Nanobody variants against a Planctomycetia heavy metal transport/detoxification protein

The nanobody covered a surface of the Planctomycetia heavy metal transport/detoxification protein where a helix lay beside a pair of strands and their adjoining loops. Charged side chains there were interspersed with tyrosines and valines. All structures and binding outcomes described here were computed predictions, and none was measured.

Target sequence: MSLLSRRSLLLAAAALTIAGLGSSVEARAESPAITYTTIQVKSMHCDACAKKIARKLYAIPGVVEVRADVPKNIAYVVPQKDKVLSPKQMWEAVEAAGFPVASLTGPTGTFQTKPR

Starting nanobody sequence: QVQLVESGGGLVQAGGSLRLSCAASGFTDSIELMAWFRRAPGKEREFVAAIHWSDGDPFYTDSVKGRFTISRDHAKNTVSLQMNSLRPEDTAVYYCATHPRETIDIFWGQGTRVTVSA

Predicted structure:
């Protein structure tokens, strides 16, 4: 059970009562649902390509991590907790990096053409 | 699980410099990227800089390019942010961030406050 220790408030109880400035040392429960976006890029052949795409995606407010699987031509975009990223903004960011998008799948749906 | 501890924040006058540090401990074998984010009062966290752990390749948000330098120390599992030519708009709490390769959970440090006075 890999989730057990995340709910132990005993280790962080004092921090909860005093920490008020936006840091938390408390172990946090896992996210209730996967909220990241998967972007299938038509042609992302190298690490440099993936890095260009990531730089554009990181510029979107609320993006906290971008991962790439270069062999599979996939970019993964992880949002800040409770933030829903615009599919249009993400699609356009990949295009602005110079790469056509094949599809985009996220919590608001799957898109085979640029979202409105 | 990874624990992140930031240090190096403080008060500095505009035009000055600070160096932030973030030490990672725990199961650090899965670190692929370490990043700095910041949050100004009343605003959302915004990306500042990141470094790829394996090859040390850095990248930055546009507003800090040429002023901030991110670097890593593999042996100590530490990332640093050298902040030069500081401006009042750089005032924020700075957070170190990463996540283990096998999960989508983001791990954050407690933050270190940077205040840049005019």
């Amino acid at each position: 059970m890999s989730l057990l220790s995340r709910r132990s408030l005993l280790l962080a109880a004092a921090a909860l009562t005093i920490a008020g400035l936006g840091s938390s040392v408390e172990a946090r429960a896992e996210s209730p649902a996967i909220t990241y976006t998967t972007i299938q890029v038509k042609s992302m052949h190298c690490d440099a390509c993936a890095k260009k795409i990531a730089r554009k995606l990181y510029a979107i407010p609320g993006v906290v991590e971008v991962r790439a699987d270069v062999p599979k031509n996939i970019a993964y975009v992880v949002p800040q907790k409770d933030k829903v990223l615009s599919p249009k903004q993400m699609w356009e960011a990949v295009e602005a990096a110079g790469f056509p998008v094949a599809s985009l799948t996220g919590p608001t749906g799957t898109f085979q053409t640029k979202p409105r | 699980q990874v624990q992140l501890v930031e240090s190096g924040g403080g008060l500095v006058q505009a035009g000055g410099s600070l160096r932030l540090s973030c030490a990672a401990s725990g199961f650090t074998d899965s670190i692929e990227l370490m990043a700095w984010f910041r949050r100004a009062p009343g605003k959302e966290r915004e990306f500042v800089a990141a470094i790829h752990w394996s090859d040390g390749d850095p990248f930055y948000t546009d507003s800090v390019k040429g002023r901030f330098t991110i670097s890593r120390d593999h042996a100590k599992n530490t990332v640093s942010l050298q902040m030069n030519s500081l401006r009042p708009e750089d005032t924020a709490v700075y957070y170190c961030a990463t996540h283990p390769r096998e999960t989508i959970d983001i791990f954050w440090g407690q933050g270190t406050r940077v205040t840049v006075s005019a």

In the starting design, the binder's CDR2 loop faced the target helix at Lys51, Arg55 and Tyr58, while CDR3 ran along the target strand from Val64 to Arg67. Each variant was compared with the working design, the best one up to that point.

Ile104Phe replaced a CDR3 isoleucine that rested against target Tyr36. Following this substitution, the complex showed improved predicted binding, and the variant became the working design. The phenylalanine kept that contact and also reached target Arg67, Tyr76 and Val78, while binder Ile106 picked up target Glu65. The broad ring probably covered more of the strand surface.

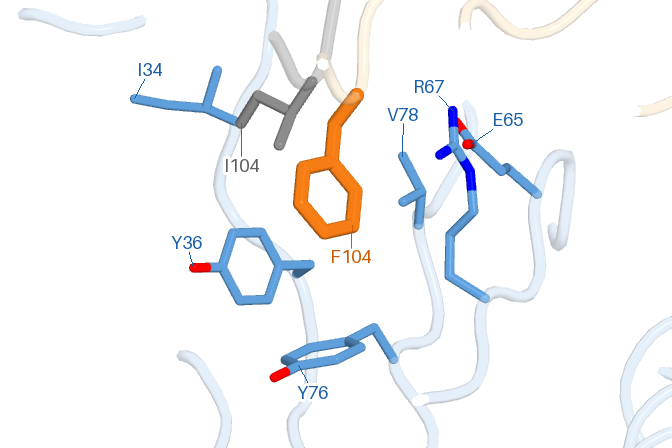
Ile104Phe, with the old side chain in gray, the new one in orange, and target residues including Tyr36, Arg67, Tyr76 and Val78 in blue. These views use one predicted model apiece and draw its polar contacts as dashes; only those that persist from model to model count as bonds in the text.

Leu33Val shortened a CDR1 residue that only grazed target Tyr58. Were it adopted, the target was predicted to be held far more weakly, so leucine stayed. The variant could not be placed reliably on the target. So slight a contact did not explain the loss, though leucine may have supported the neighboring binder loops.

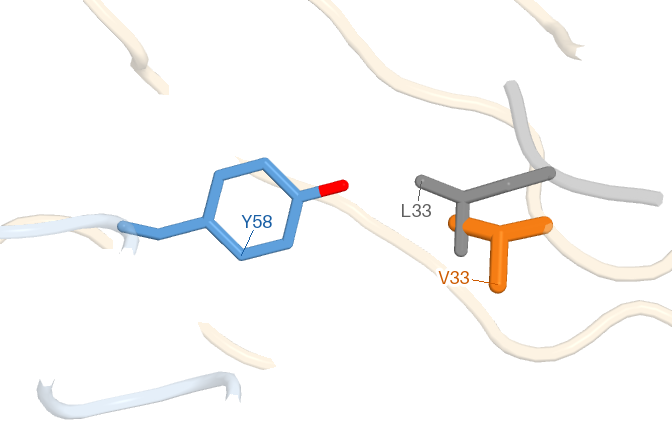
Leu33Val beside target Tyr58.

Pro100Leu altered a CDR3 residue that made a backbone hydrogen bond to target Arg67. Once it was introduced, the nanobody became a tighter binder in the prediction, and Leu100 was carried forward. The same hydrogen bond remained, leaving the gain unexplained by contacts. Removing the proline ring may have let the loop settle more comfortably.

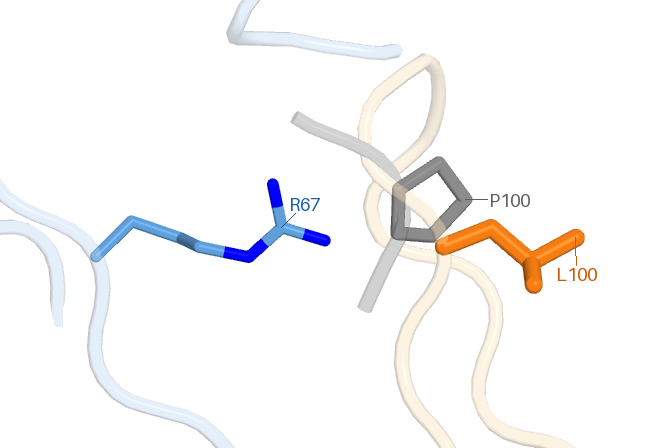
Pro100Leu beside target Arg67.

Phe104Tyr added a hydroxyl to the CDR3 ring, which at this stage lay against target Arg67, Tyr76 and Val78. Predicted affinity turned out far lower, and phenylalanine was kept. The tyrosine only brushed target Glu65, Arg67 and Tyr76, and a new hydrogen bond from binder His99 to target Tyr58 did not compensate. The cost of burying the hydroxyl may have kept the ring from seating.

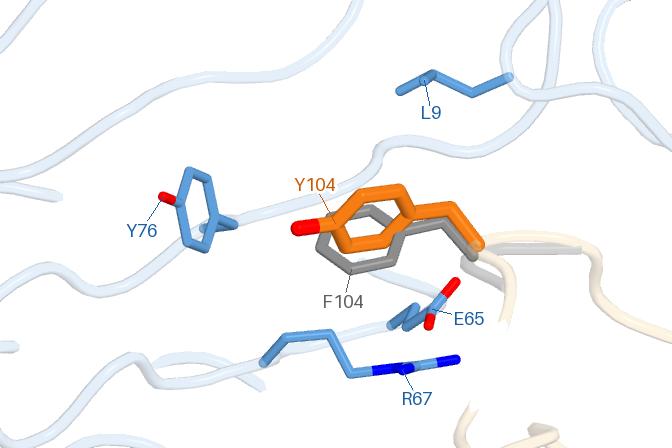
Phe104Tyr near target Glu65, Arg67 and Tyr76, with the earlier binder superimposed on the new pose.

Ile106Gln put a polar amide in place of a CDR3 side chain that touched target Val64 and Glu65. Following the change, the modelled complex showed impaired binding, and the variant was set aside. Glutamine reached the same residues, but the binder shifted. An amide was probably a poorer partner for the nonpolar valine.

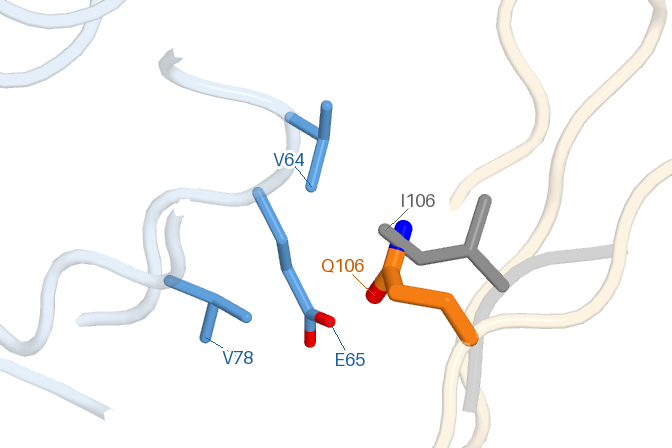
Ile106Gln with target Val64, Glu65 and Val78.

Phe104Trp enlarged the CDR3 ring lying on target Arg67, Tyr76 and Val78. With tryptophan, the target was expected to be held about equally tightly, so the working design stood. The indole met those residues and target Tyr36 as well. The site appeared to have room for a larger ring without rewarding it.

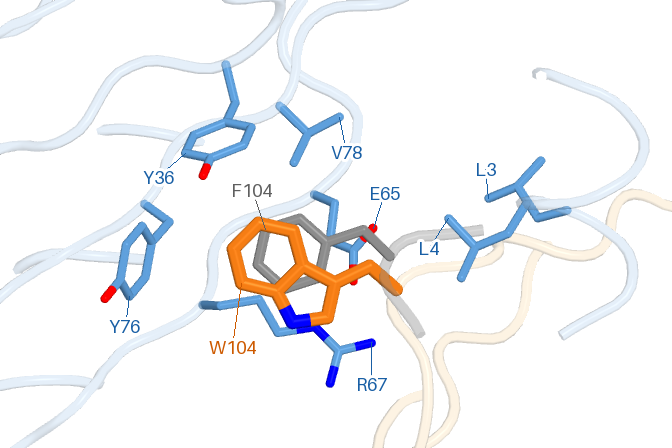
Phe104Trp among target residues including Tyr36, Arg67, Tyr76 and Val78.

Ile106Lys brought a positive charge to the CDR3 position next to target Val64 and Glu65. Once lysine was in place, the nanobody became a weaker predicted binder, and isoleucine was retained. Lysine still touched Val64, hydrogen bonded to its backbone and formed a salt bridge with Glu65. These polar interactions apparently did not repay the cost of drawing a charge out of water and losing a branched hydrophobic side chain.

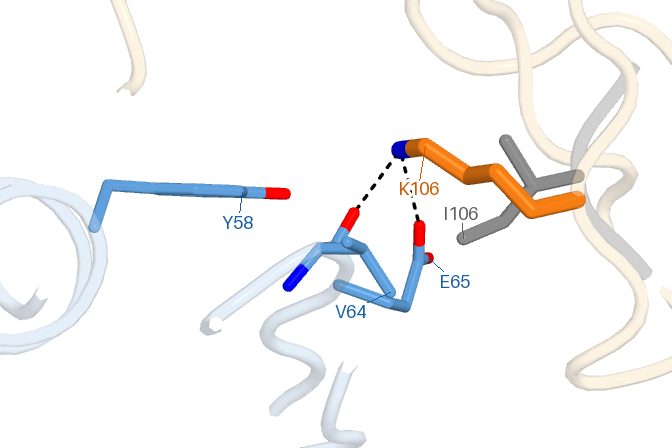
Ile106Lys with target Tyr58, Val64 and Glu65.

His52Trp enlarged a CDR2 residue that leaned on Lys51 of the target helix. Computed affinity came out higher, and Trp52 joined Leu100 and Phe104 in the working design. The binder shifted, with tryptophan touching both Lys51 and target Ala54. The wider ring plausibly covered more of the nonpolar patch formed by the lysine's hydrocarbon stem and the alanine's methyl group.

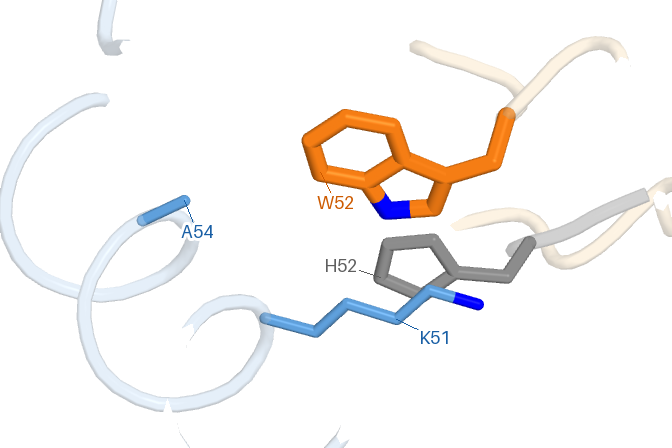
His52Trp with target Lys51 and Ala54.

Phe59Leu removed a CDR2 ring that sat against target Arg55 and Tyr58. Following this substitution, the complex showed poorer predicted binding, so Phe59 stayed. Leucine touched both residues, but it probably matched the flat guanidinium group and tyrosine ring less well than an aromatic face did.

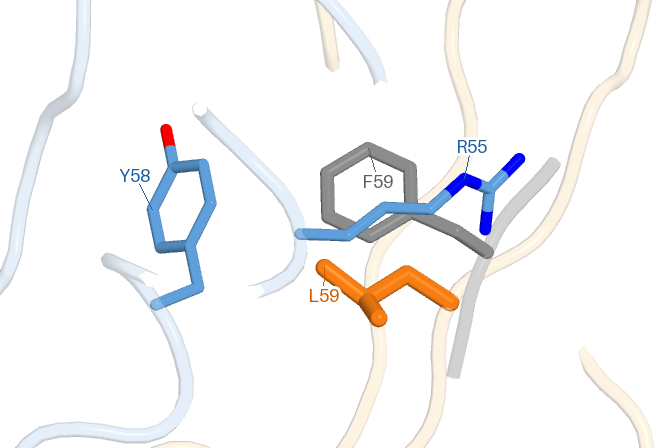
Phe59Leu with target Arg55 and Tyr58.

Phe59Gln exchanged the same ring on target Arg55 and Tyr58 for a polar side chain. Had it been adopted, the predicted hold on the target would have been far weaker, and it was dropped. No dependable bound arrangement emerged. Glutamine lacked the hydrophobic character that leucine had preserved, which may explain the larger loss.

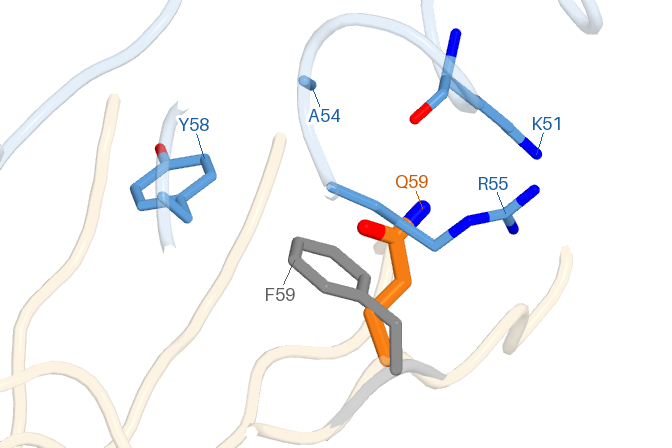
Phe59Gln superimposed on the earlier design's pose, with target Lys51, Ala54, Arg55 and Tyr58.

Glu32Asp shortened an acidic CDR1 residue in marginal contact with target Arg67. With aspartate introduced, the nanobody was predicted to bind neither appreciably more tightly nor more weakly, and glutamate remained. The contact was still faint, suggesting that this position contributed little.

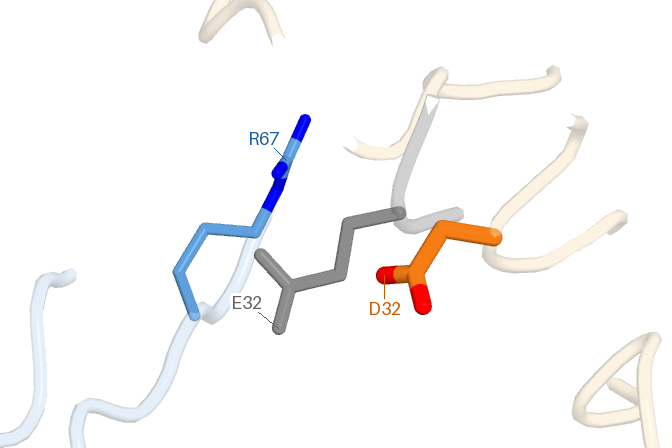
Glu32Asp beside target Arg67.

Glu32Arg reversed the charge of that residue at the fringe of target Arg67. Predicted affinity turned out essentially unchanged, and the substitution was not kept. In a shifted pose, the arginine made a salt bridge with target Glu65 and a hydrogen bond to the backbone of target Val66, while binder Glu44 gained packing against target Lys83. The new charge also sat close to Arg67, and repulsion may have cancelled the gains.

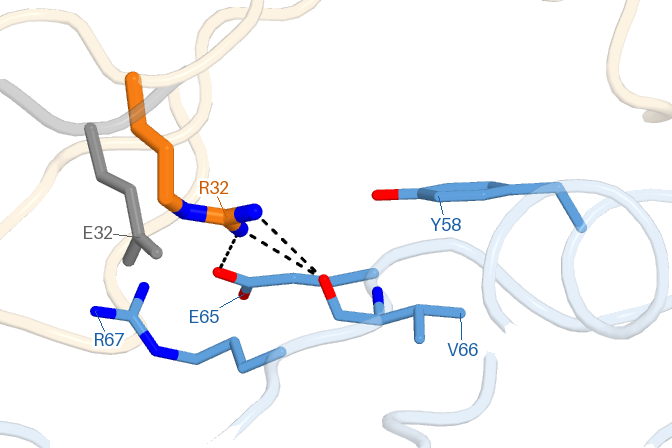
Glu32Arg with target Tyr58, Glu65, Val66 and Arg67.

Phe104Ile restored the starting residue in CDR3, where the ring now contacted target Tyr36, Arg67, Tyr76 and Val78. Following the reversal, modelled binding was about the same, and Phe104 stayed. The binder moved, and isoleucine met target Val78 along with Leu4 and Leu9 near the target's amino terminus. Phenylalanine's earlier advantage therefore seemed to depend on context: with Trp52 and Leu100 present, other hydrophobic contacts may have served as well.

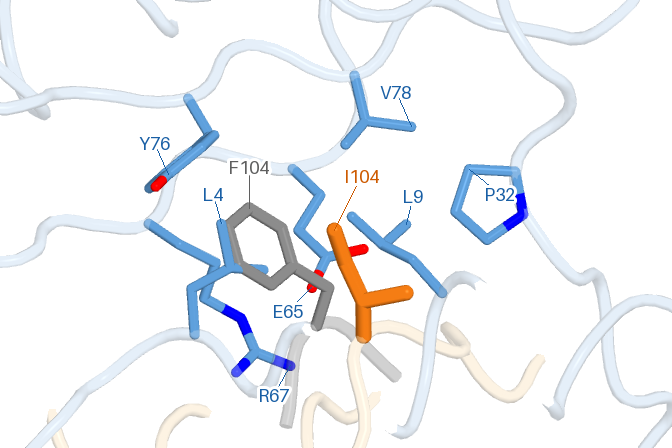
Phe104Ile among target residues including Leu4, Leu9, Arg67, Tyr76 and Val78.

Ile106Arg placed a long, charged side chain where the CDR3 isoleucine met target Val64 and Glu65. Were arginine adopted, the target was expected to be held far more weakly, so it was rejected. It kept both contacts and formed a salt bridge with Glu65, but the pose changed. As with glutamine and lysine, a polar group seemed ill suited to the surface around Val64, and arginine's bulk may have added to the penalty.

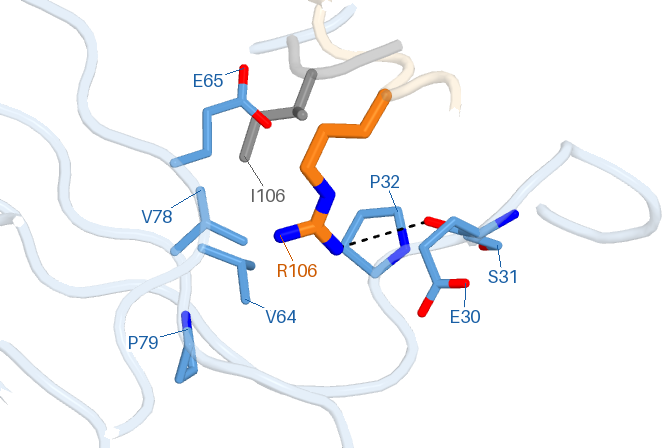
Ile106Arg among target residues including Val64, Glu65 and Val78.

Phe104His put a smaller, more polar ring at the CDR3 position touching target Tyr36, Arg67, Tyr76 and Val78. Once it was introduced, the nanobody became a weaker binder in the model, and phenylalanine was retained. Histidine lay against Arg67 and hydrogen bonded to it, but gave up the other contacts. The binder shifted, and its Leu100 and Thr103 lost their backbone hydrogen bonds to Arg67. The new bond probably could not offset the lost packing and loop anchoring.

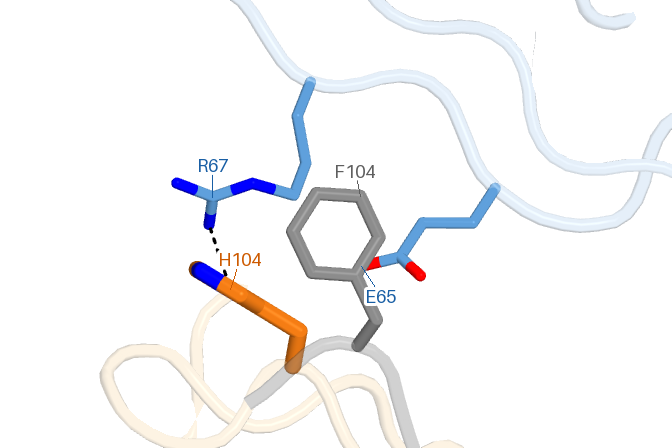
Phe104His near target Glu65 and Arg67, with the earlier binder superimposed on the new pose.

Phe107Leu changed a CDR3 residue that had no consistent contact with the target. Computed affinity turned out lower, so Phe107 remained. Leucine made no lasting contact either, and the interface offered no explanation. The ring may have helped hold CDR3 in shape from within the nanobody.

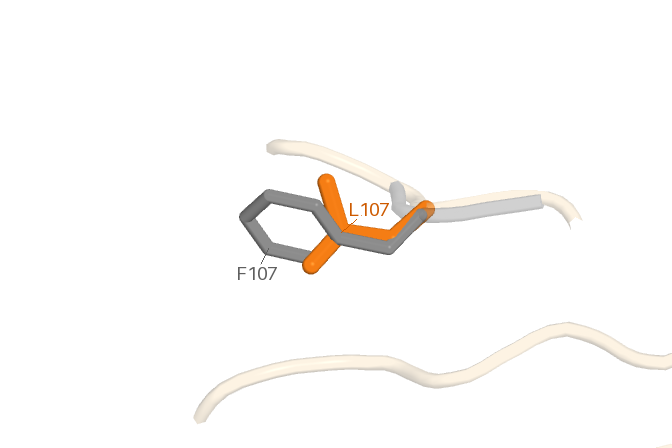
Phe107Leu, with the earlier binder superimposed on the new pose and no target residue near enough to draw.

Phe59Val put a short, branched side chain in place of the CDR2 ring on target Arg55 and Tyr58. Following this substitution, the complex showed impaired predicted binding, and the working design stood. Valine kept Arg55 but lost Tyr58, and in the shifted pose binder Pro58 gained a backbone hydrogen bond to Arg55. Valine was probably too short to span both helix residues.

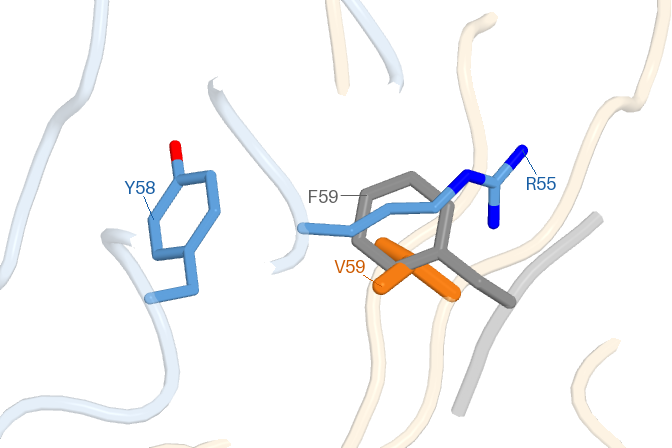
Phe59Val with target Arg55 and Tyr58.

The best design overall carried His52Trp/Pro100Leu/Ile104Phe. It was predicted to bind far better than the starting nanobody, and its interface was modelled with confidence.

Final nanobody sequence: QVQLVESGGGLVQAGGSLRLSCAASGFTDSIELMAWFRRAPGKEREFVAAIWWSDGDPFYTDSVKGRFTISRDHAKNTVSLQMNSLRPEDTAVYYCATHLRETFDIFWGQGTRVTVSA

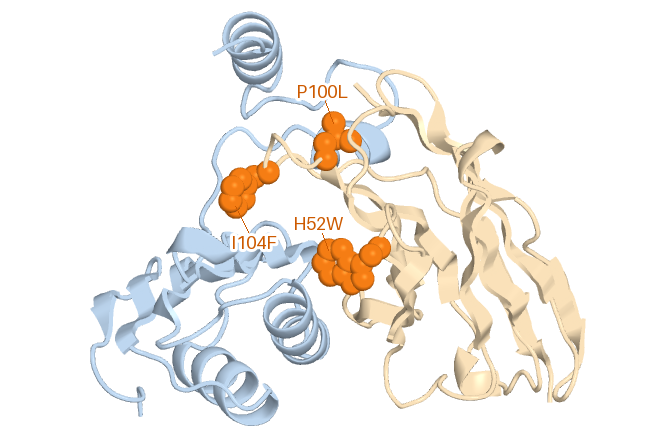
The whole final complex, with the target in pale blue, the binder in pale orange and the His52Trp/Pro100Leu/Ile104Phe side chains as orange spheres.

Against the target helix, the predictions favored aromatic side chains in CDR2: tryptophan at binder position 52 over target Lys51 and Ala54, and phenylalanine at 59 against target Arg55 and Tyr58. Aliphatic residues at 59 fared worse, and glutamine far worse. Against the strands, they favored isoleucine at binder position 106 beside target Val64, leucine over proline at 100, and a hydrophobic residue at 104. Phenylalanine served there, tryptophan matched it, and isoleucine matched it only in the later background, whereas histidine and especially tyrosine fell short.

The modelled interface also included backbone hydrogen bonds from binder Leu100, Arg101 and Thr103 to target Arg67, and salt bridges from binder Asp55 and Asp57 to target Lys51 and from binder Glu44 to target Lys83. Framework residues Phe37, Phe47 and Trp108 together covered target Tyr58 and Val64. Apart from position 100, none of these was varied, so their side chain preferences remained untested. Binder position 32 tolerated either charge. The predictions argued against shrinking binder Leu33 or Phe107, despite their scant contact with the target, and against trading hydrophobic packing at 104 or 106 for a hydrogen bond or salt bridge.